# A nanobody against a Stenotrophomonas immunity 8 family protein

The starting design is a nanobody that rests its three binding loops, CDR1 to CDR3, on an immunity 8 family protein from an unclassified Stenotrophomonas. All structures and binding outcomes here are computed, and none is measured.

Target: MKAVLKGMTNDYFDLEEWEPEDPLDFSLDLLLRIGGSNSSGADNFDLVVCTPKWLARYSDAGMWGRGMLVINHYDADLIRSKVVEYIDACSGEDWMSTASRLSRVFLWEFEGYKQ

Starting design: QVQLQESGGGLVMTGGSLRLSCAVSGRTSNIVSYAWFRQAPGKEREFVSGMRWDNGATYSADSVKDRFTISRDKTKNTVYLQMNSLKPEDTAVYYCAAKRALGITDLRRLSAIDYWGQGTQVTVSS

Here is the predicted structure of the unmutated complex.
Amino acid sequence: MKAVLKGMTNDYFDLEEWEPEDPLDFSLDLLLRIGGSNSSGADNFDLVVCTPKWLARYSDAGMWGRGMLVINHYDADLIRSKVVEYIDACSGEDWMSTASRLSRVFLWEFEGYKQ
Amino acid sequence: QVQLQESGGGLVMTGGSLRLSCAVSGRTSNIVSYAWFRQAPGKEREFVSGMRWDNGATYSADSVKDRFTISRDKTKNTVYLQMNSLKPEDTAVYYCAAKRALGITDLRRLSAIDYWGQGTQVTVSS
């Protein structure tokens, strides 16, 4: 099967019209809708895009590093291309195997479900 | 550790206004977002409004977005909820909430929240 990105949104603002105040020091919360190319459905996945400078301010006590894409500076085209590239790399025989691979980086809303 | 203390609840008539405050203290350097939730008797706790601390960007549940406004005062380290045009269905305990960096990003999900306040009662009478 082929997995595709069906939506990429942020709850606070329109990603097409937003840029961070400091392109070297930001985080961006993304809700990703991903599903099969021949399906109308999609599952939700979480991803935080962030910079090393932002991480340095928030990691004094340590933090677990899952669920993020680290980039040196804000680049909307790069963010989208990295997300699509990973989705393409994770496409497998069925949705369950594909979503399981996606969940190695993206936080899948159904992670841990047995069926 | 983060401490959240709500205040400003009380009894108000339909159509009235209240402003809730949430005093924030403790180790807040890793907090990226604050939110308000509410829980009516016999119902599940539900998202009301959320805000990024650094830039003040906000979003709210559809049921309140034209009437309630979340805000903050960085010098007082306080989060606010201005509630206007109150209705009896707004009666609930209101909770201040805080989210650390990373993890679940959707503030509407209870599992995204790392710290909770004790709550303040808002009662809207006819």
């Amino acid at each position: 099967m082929k997995a595709v990105l069906k939506g990429m949104t942020n709850d606070y603002f329109d990603l097409e019209e937003w840029e961070p105040e400091d392109p070297l020091d930001f985080s961006l919360d993304l809700l990703l809708r991903i599903g099969g190319s021949n399906s109308s459905g999609a599952d939700n996945f979480d991803l935080v895009v962030c910079t090393p400078k932002w991480l340095a301010r928030y990691s004094d006590a340590g933090m677990w590093g899952r669920g993020m894409l680290v980039i040196n500076h804000y680049d909307a085209d790069l963010i989208r291309s990295k997300v699509v590239e990973y989705i393409d790399a994770c496409s497998g025989e069925d949705w369950m195997s594909t979503a399981s691979r996606l969940s190695r980086v993206f936080l899948w809303e159904f992670e841990g479900y047995k069926q | 550790q983060v401490q959240l203390q709500e205040s400003g609840g009380g009894l108000v008539m339909t159509g009235g206004s209240l402003r809730l405050s949430c005093a924030v203290s403790g180790r807040t350097s890793n907090i990226v977002s604050y939110a308000w939730f509410r829980q009516a008797p016999g119902k599940e706790r539900e998202f009301v409004s959320g805000m990024r601390w650094d830039n003040g960007a906000t979003y709210s549940a559809d049921s309140v977005k034209d009437r309630f406004t979340i805000s903050r005062d960085k010098t007082k380290n306080t989060v606010y909820l201005q509630m206007n045009s109150l209705k009896p269905e707004d009666t609930a305990v209101y909770y201040c909430a805080a989210k650390r960096a990373l993890g679940i990003t959707d503030l509407r999900r209870l599992s995204a929240i790392d710290y909770w306040g004790q709550g303040t009662q808002v009662t809207v009478s006819s």

Numbering runs sequentially along each chain, without an antibody scheme. Residues belong to the binder unless marked as the target's.

Val32 in CDR1 and Ala101 in CDR3 lie against target Tyr58, on a helix. In CDR2, Arg52, Ala57 and Tyr59 gather around target Tyr12, on a loop. Further along CDR3, Leu102 covers a hydrophobic patch, Thr105 lies on the target's strands, and Arg108 pairs with target Asp11.

Each mutant is built on and compared with the reference, the best design so far. Mutations carry forward only when a mutant replaces it.

## Arginine 52 to lysine

Problem: What does another positive side chain do here in CDR2?

Solution: Predicted affinity is about the same. Lysine loses arginine's hydrogen bond to target Ser27 but keeps the packing on target Tyr12 and the salt bridge with target Asp29, which may suffice.

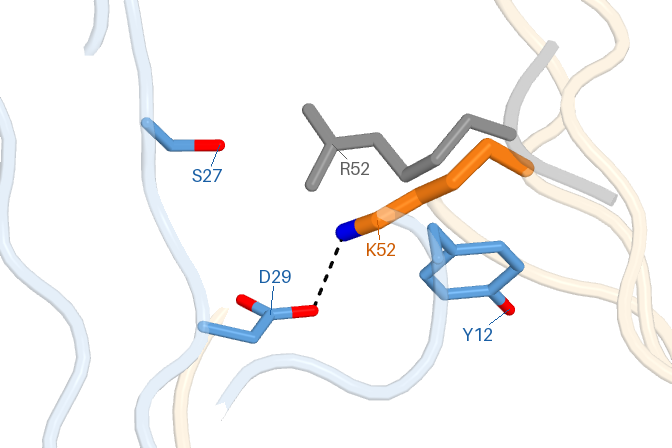
Arginine 52 (gray, old) to lysine (orange, new), with target Tyr12, Ser27 and Asp29 (blue). Each close-up shows one of several predicted models, with close polar atoms joined by dashes; some don't hold up in repeat predictions, and the text doesn't count them.

## Threonine 58 to serine, leucine 102 to proline

Problem: How do a smaller CDR2 residue and a rigid CDR3 ring fare?

Solution: The prediction holds level. Position 58 only grazes target Tyr12 either way. Proline keeps leucine's contacts with target Met63 and Met68, and the design seems to tolerate losing target Val48 there and target Tyr58 at Ala101.

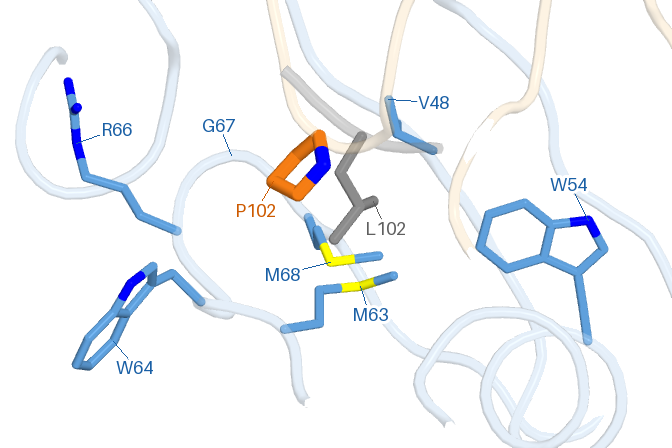
Leucine 102 to proline, with target Val48, Met63 and Met68.

## Tyrosine 59 to aspartate, arginine 109 to lysine

Problem: What follows from a new CDR2 acid and a different CDR3 base?

Solution: Predicted affinity falls sharply, and no reliable pose emerges. Tyr59 packs on target Asp11 and Tyr12, while Arg109 only brushes target Asp46 and Glu109. Losing the ring is the likelier cause, though the pair cannot establish that.

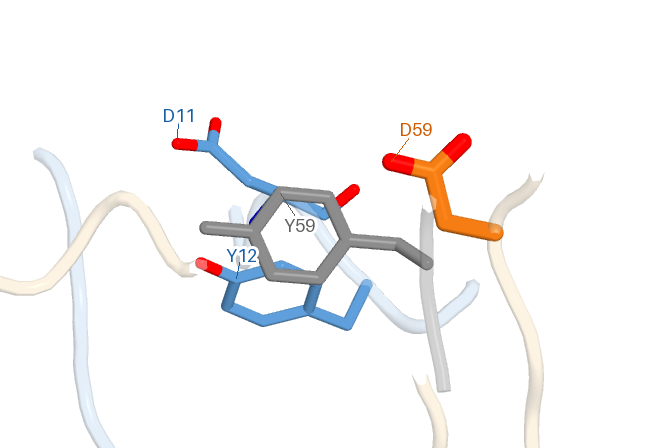
Tyrosine 59 to aspartate, with target Asp11 and Tyr12.

## Isoleucine 31 to leucine, leucine 107 to tyrosine

Problem: How do a CDR1 isomer and a CDR3 aromatic fare?

Solution: This is a far poorer predicted binder, with an uncertain placement. Ile31 and Leu107 scarcely reach target Tyr58 and Tyr12, respectively, so contacts do not explain it.

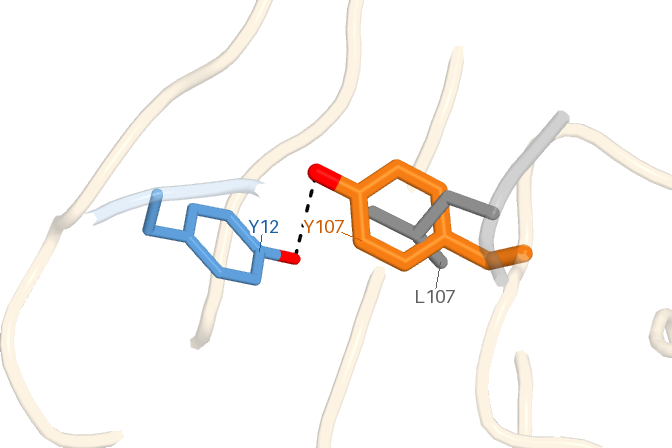
Leucine 107 to tyrosine, with target Tyr12.

## Leucine 102 to valine

Problem: What does a shorter, branched side chain do in CDR3?

Solution: It is predicted to weaken binding, and the pose becomes uncertain. Leucine covers target Val48, Met63 and Met68. Since the small proline is tolerated, valine's branching beside the backbone may matter more than its size.

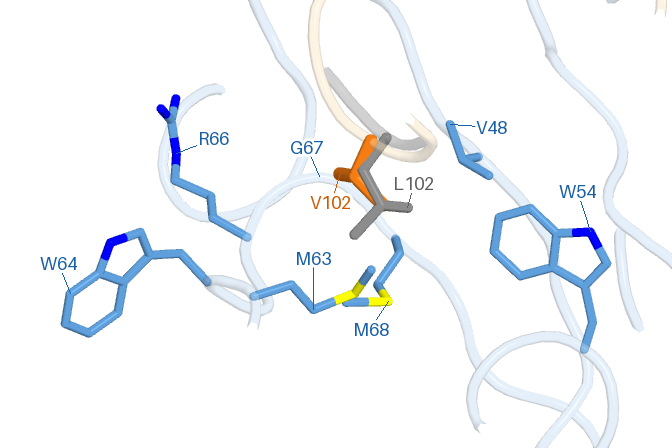
Leucine 102 to valine, with target Val48, Met63 and Met68.

## Arginine 52 to asparagine

Problem: What happens without this CDR2 charge?

Solution: Predicted binding hardly changes. Arginine's bonds to target Ser27 and Asp29 go, while asparagine packs on target Tyr12 and adds a backbone hydrogen bond there. Asp54 gains a salt bridge with target Arg57 and a hydrogen bond to target Tyr58, perhaps compensating.

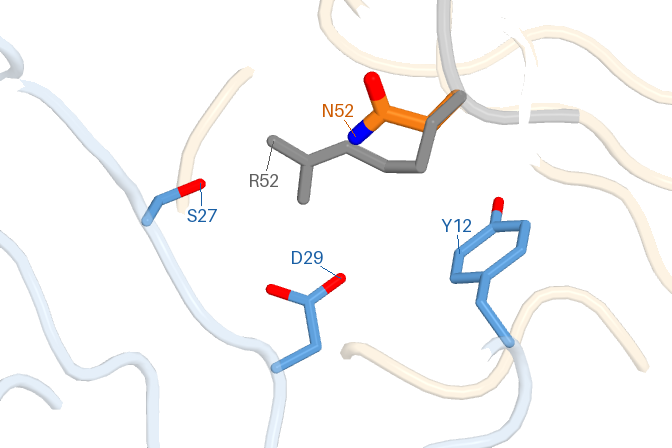
Arginine 52 to asparagine, with target Tyr12, Ser27 and Asp29.

## Leucine 102 to proline, threonine 105 to valine

Problem: How does CDR3 respond to a ring and one less hydroxyl?

Solution: The mutant comes out ahead in the prediction and becomes the reference. Proline again keeps the target's methionines and loses target Val48, while Ala101 leaves target Tyr58. Valine retains packing on target Asp29 and Asp46, trades threonine's hydrogen bond to the latter for a backbone one, and adds target Leu31. That hydrophobic contact may help, but valine is never tested alone.

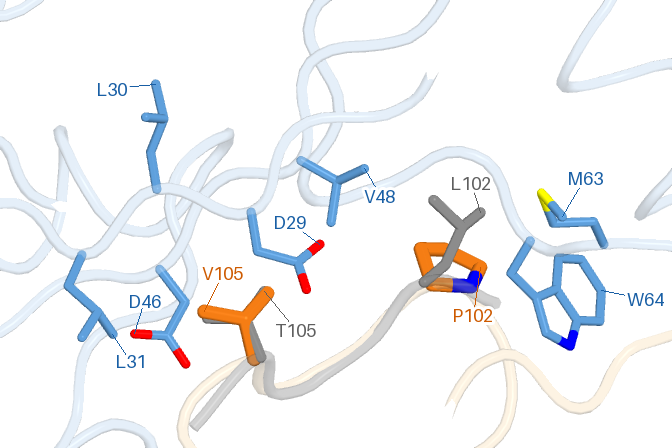
Threonine 105 to valine and leucine 102 to proline, with target Asp29, Leu31, Asp46 and Met63.

## Asparagine 30 to leucine, methionine 51 to isoleucine

Problem: What do these aliphatic replacements do in CDR1 and CDR2?

Solution: The pair is computed to be unfavorable. Leu30 packs on target Tyr58, which asparagine only skims, and position 51 stays at the fringe of target Tyr12. The added contact does not explain the decline.

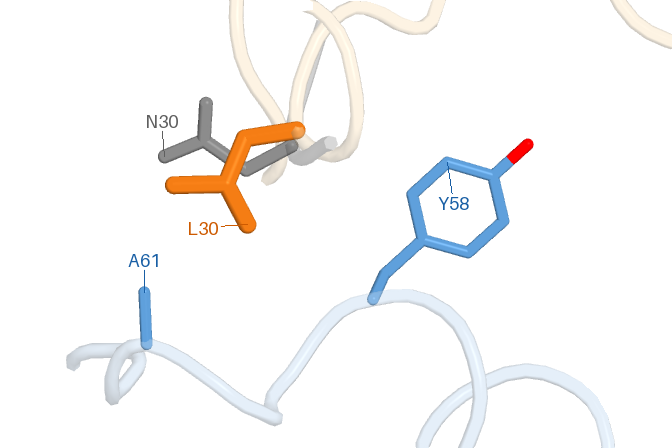
Asparagine 30 to leucine, with target Tyr58 and Ala61.

## Aspartate 106 to serine

Problem: What does removing a CDR3 acid do?

Solution: Predicted affinity stays roughly level. Serine removes a like charge near target Asp11 but makes little contact, and Arg109 gains a salt bridge with target Asp46. Any repulsion at Asp106 appears to cost little.

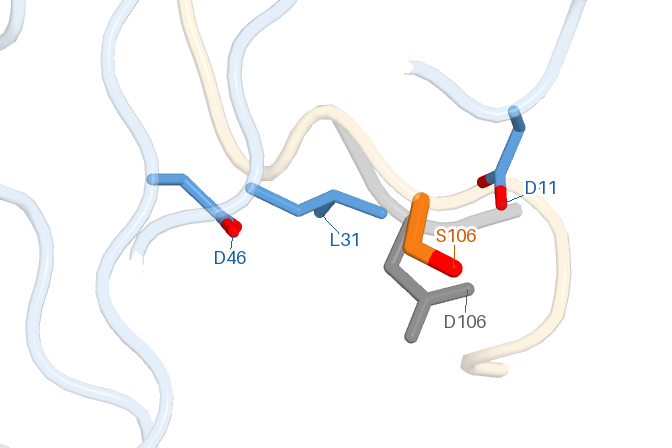
Aspartate 106 to serine, with target Asp11, Leu31 and Asp46.

## Tyrosine 59 to phenylalanine, leucine 107 to valine

Problem: How does trimming both CDR2 and CDR3 turn out?

Solution: The mutant falls far behind in the prediction, without a dependable pose. In this reference Tyr59 also hydrogen bonds to target Asp11, which phenylalanine's ring cannot do. Leu107 hardly meets target Tyr12 but could support its own loop, so either mutation may be responsible.

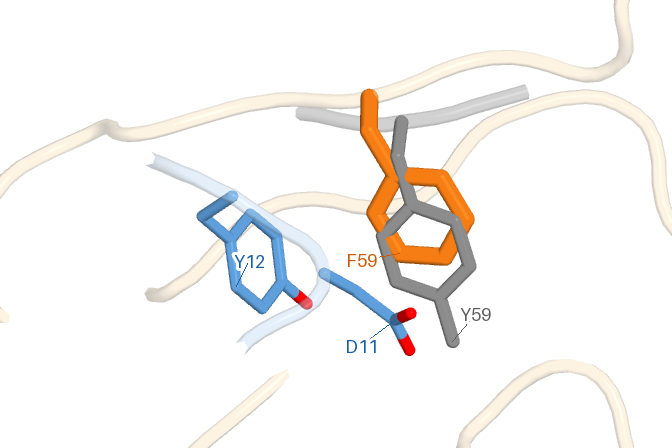
Tyrosine 59 to phenylalanine, with target Asp11 and Tyr12.

## Alanine 57 to isoleucine, tyrosine 59 to aspartate

Problem: What do added bulk and charge do to CDR2?

Solution: They are predicted to weaken binding greatly, leaving the placement unresolved. Both original residues pack on target Tyr12. Isoleucine might crowd it, but its effect cannot be separated from the loss of Tyr59.

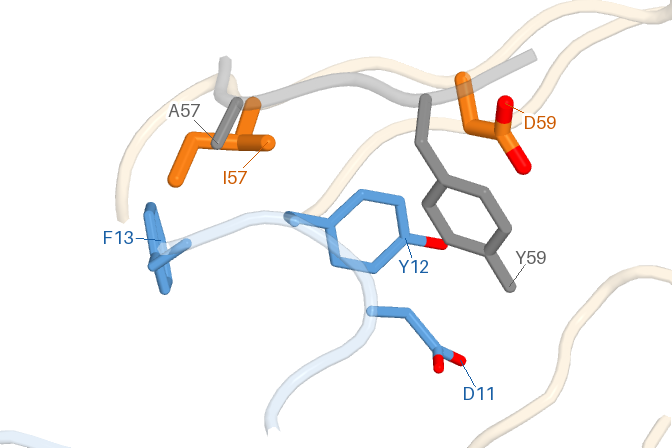
Alanine 57 to isoleucine and tyrosine 59 to aspartate, with target Asp11, Tyr12 and Phe13.

## Tyrosine 59 to aspartate

Problem: What does this CDR2 mutation do alone?

Solution: Predicted affinity drops steeply, again with no trustworthy pose. Aspartate probably forfeits the ring's packing on target Asp11 and Tyr12 while setting acid beside acid. This alone could account for both earlier results involving it.

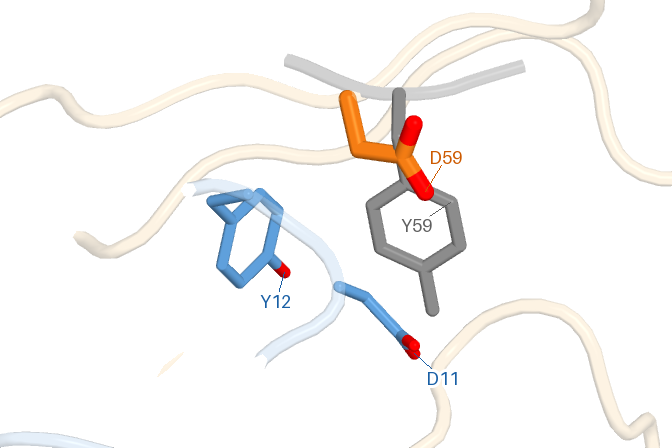
Tyrosine 59 to aspartate, with target Asp11 and Tyr12.

## Valine 32 to isoleucine, glycine 103 to proline

Problem: How do a larger CDR1 residue and a stiffer CDR3 fare?

Solution: They are computed to be strongly unfavorable, and the pose is unclear. Val32 nestles against target Trp54 and Tyr58, while Gly103 just brushes target Val48 and Leu107. Crowding at the helix or a restricted backbone could each explain it.

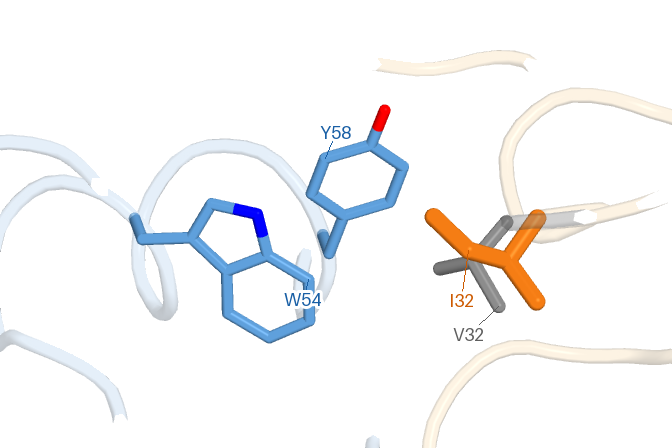
Valine 32 to isoleucine, with target Trp54 and Tyr58.

## Arginine 52 to lysine, arginine 108 to lysine

Problem: What happens with lysines in both CDR2 and CDR3?

Solution: This is a better predicted binder and the new reference. Both salt bridges survive, Lys52 with target Asp29 and Lys108 with target Asp11. Lys52 keeps arginine's other contacts and adds packing and a hydrogen bond to the backbone at target Ser27. Asp106 gains target Leu31 and a backbone hydrogen bond with target Asp46, while Pro102 loses target Met68. Lys52 alone is neutral in the starting design, so neither lysine earns sole credit.

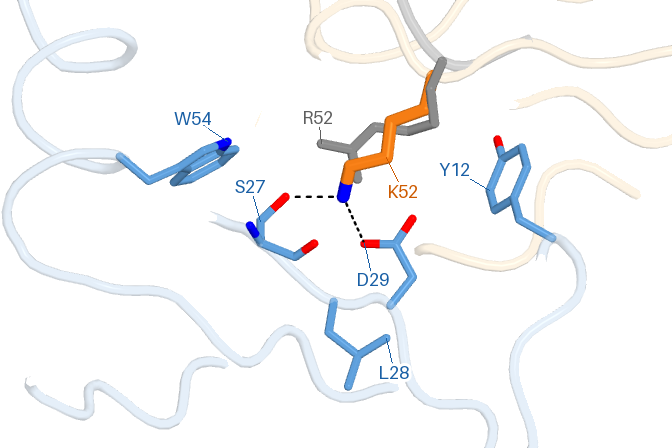
Arginine 52 to lysine, with target Tyr12, Ser27 and Asp29.

## Isoleucine 31 to lysine

Problem: What does a positive charge do here in CDR1?

Solution: Predicted affinity falls a long way, and no convincing pose is found. Ile31 makes only glancing contact with target Tyr58, so its role may be to shape the loop.

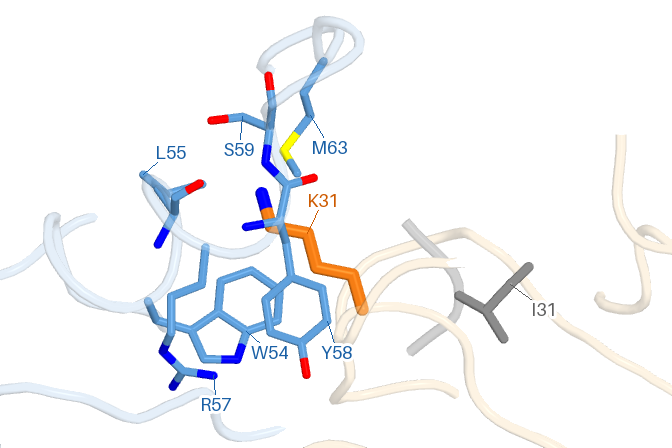
Isoleucine 31 to lysine, laid onto the earlier design's pose, with target Trp54, Arg57 and Tyr58.

## Aspartate 54 to phenylalanine, asparagine 55 to aspartate

Problem: How does CDR2 take an aromatic ring and a shifted charge?

Solution: The mutant is a much poorer predicted binder, with a doubtful pose. Asp54 packs on target Tyr58 and hydrogen bonds to target Trp54, a bond phenylalanine's side chain cannot make. Asn55 only skims target Phe13, but its mutation may contribute.

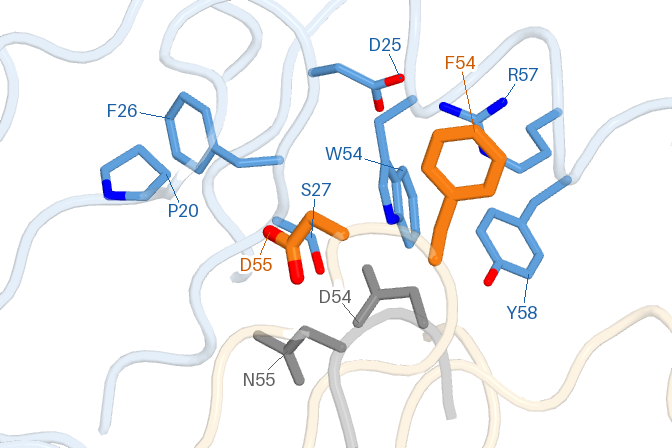
Aspartate 54 to phenylalanine and asparagine 55 to aspartate, with target Ser27, Trp54 and Tyr58.

## Tryptophan 53 to aspartate

Problem: What does a small acid do in place of a large CDR2 ring?

Solution: It is predicted to strengthen binding, and the mutant becomes the reference. Tryptophan scarcely reaches target Tyr58, whereas aspartate hydrogen bonds to it. Asp54 gains packing on target Trp54 and a backbone hydrogen bond with target Tyr58, and Arg27 reaches target Ala61. A closer fit to the helix seems to outweigh losing Lys52's packing on target Ser27 and Tyr59's hydrogen bond to target Asp11.

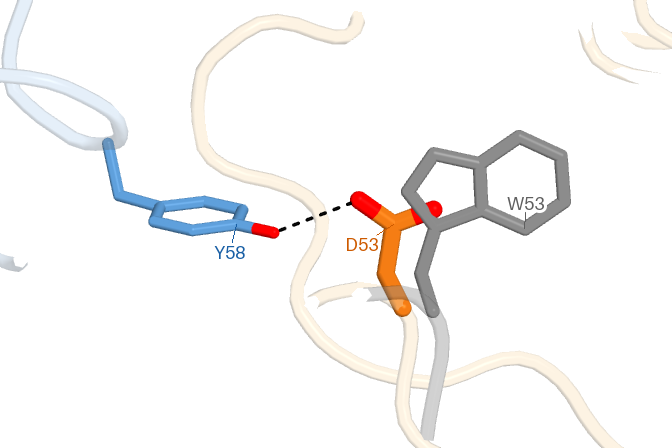
Tryptophan 53 to aspartate, with target Tyr58.

## Serine 29 to leucine, leucine 107 to isoleucine

Problem: How do a bulkier CDR1 residue and a CDR3 isomer fare?

Solution: The pair comes out behind in the prediction. Leu29 packs on target Asp60, which serine only grazes, and position 107 stays marginal to target Tyr12. Asp106 loses its backbone hydrogen bond with target Asp46. That loss, or a greasy group against an acid, may be the cost.

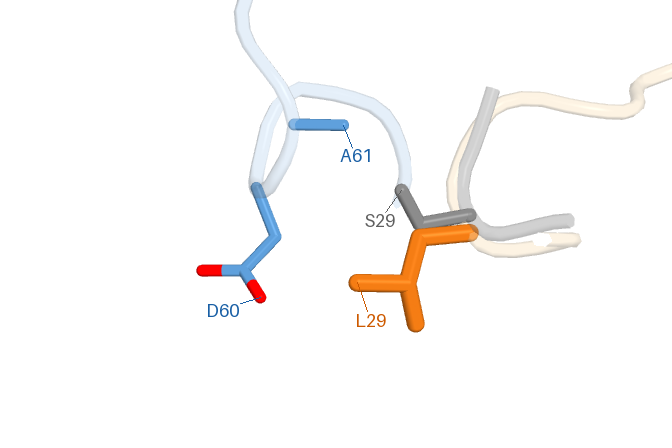
Serine 29 to leucine, with target Asp60 and Ala61.

## The final design and what this target wants

The best design carries Lys52, Asp53, Pro102, Val105 and Lys108. It is a far better predicted binder than the start, though its modelled interface is only moderately certain.

Final design: QVQLQESGGGLVMTGGSLRLSCAVSGRTSNIVSYAWFRQAPGKEREFVSGMKDDNGATYSADSVKDRFTISRDKTKNTVYLQMNSLKPEDTAVYYCAAKRAPGIVDLKRLSAIDYWGQGTQVTVSS

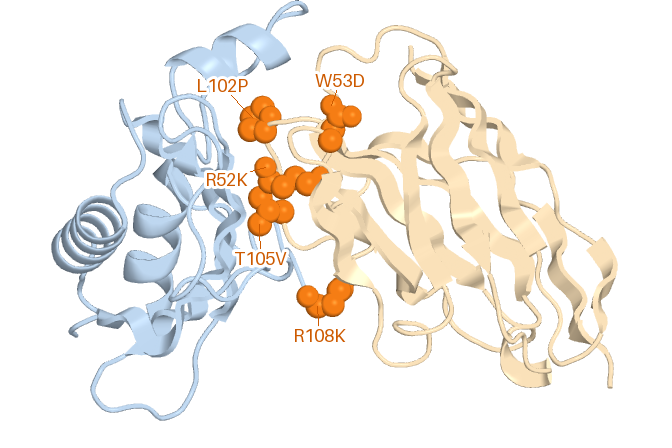
The final complex, target pale blue and binder pale orange, with side chains that differ from the start as orange spheres.

At target Asp11 and Tyr12, the predictions favor tyrosine at 59, with a small Ala57 and a positive Lys108 nearby. Position 52 accepts several polar side chains that pack on target Tyr12. At target Trp54 and Tyr58, they favor Val32 alongside small hydrogen-bonding acids at 53 and 54. In CDR3, they favor Pro102 on target Met63 and Trp64 together with Val105 on the strands at target Asp29 and Asp46.

The predictions argue against aspartate at 59, valine at 102 and lysine at 31. Leu107 is also best kept, since every mutant changing it is a poorer predicted binder, although each carries a second mutation.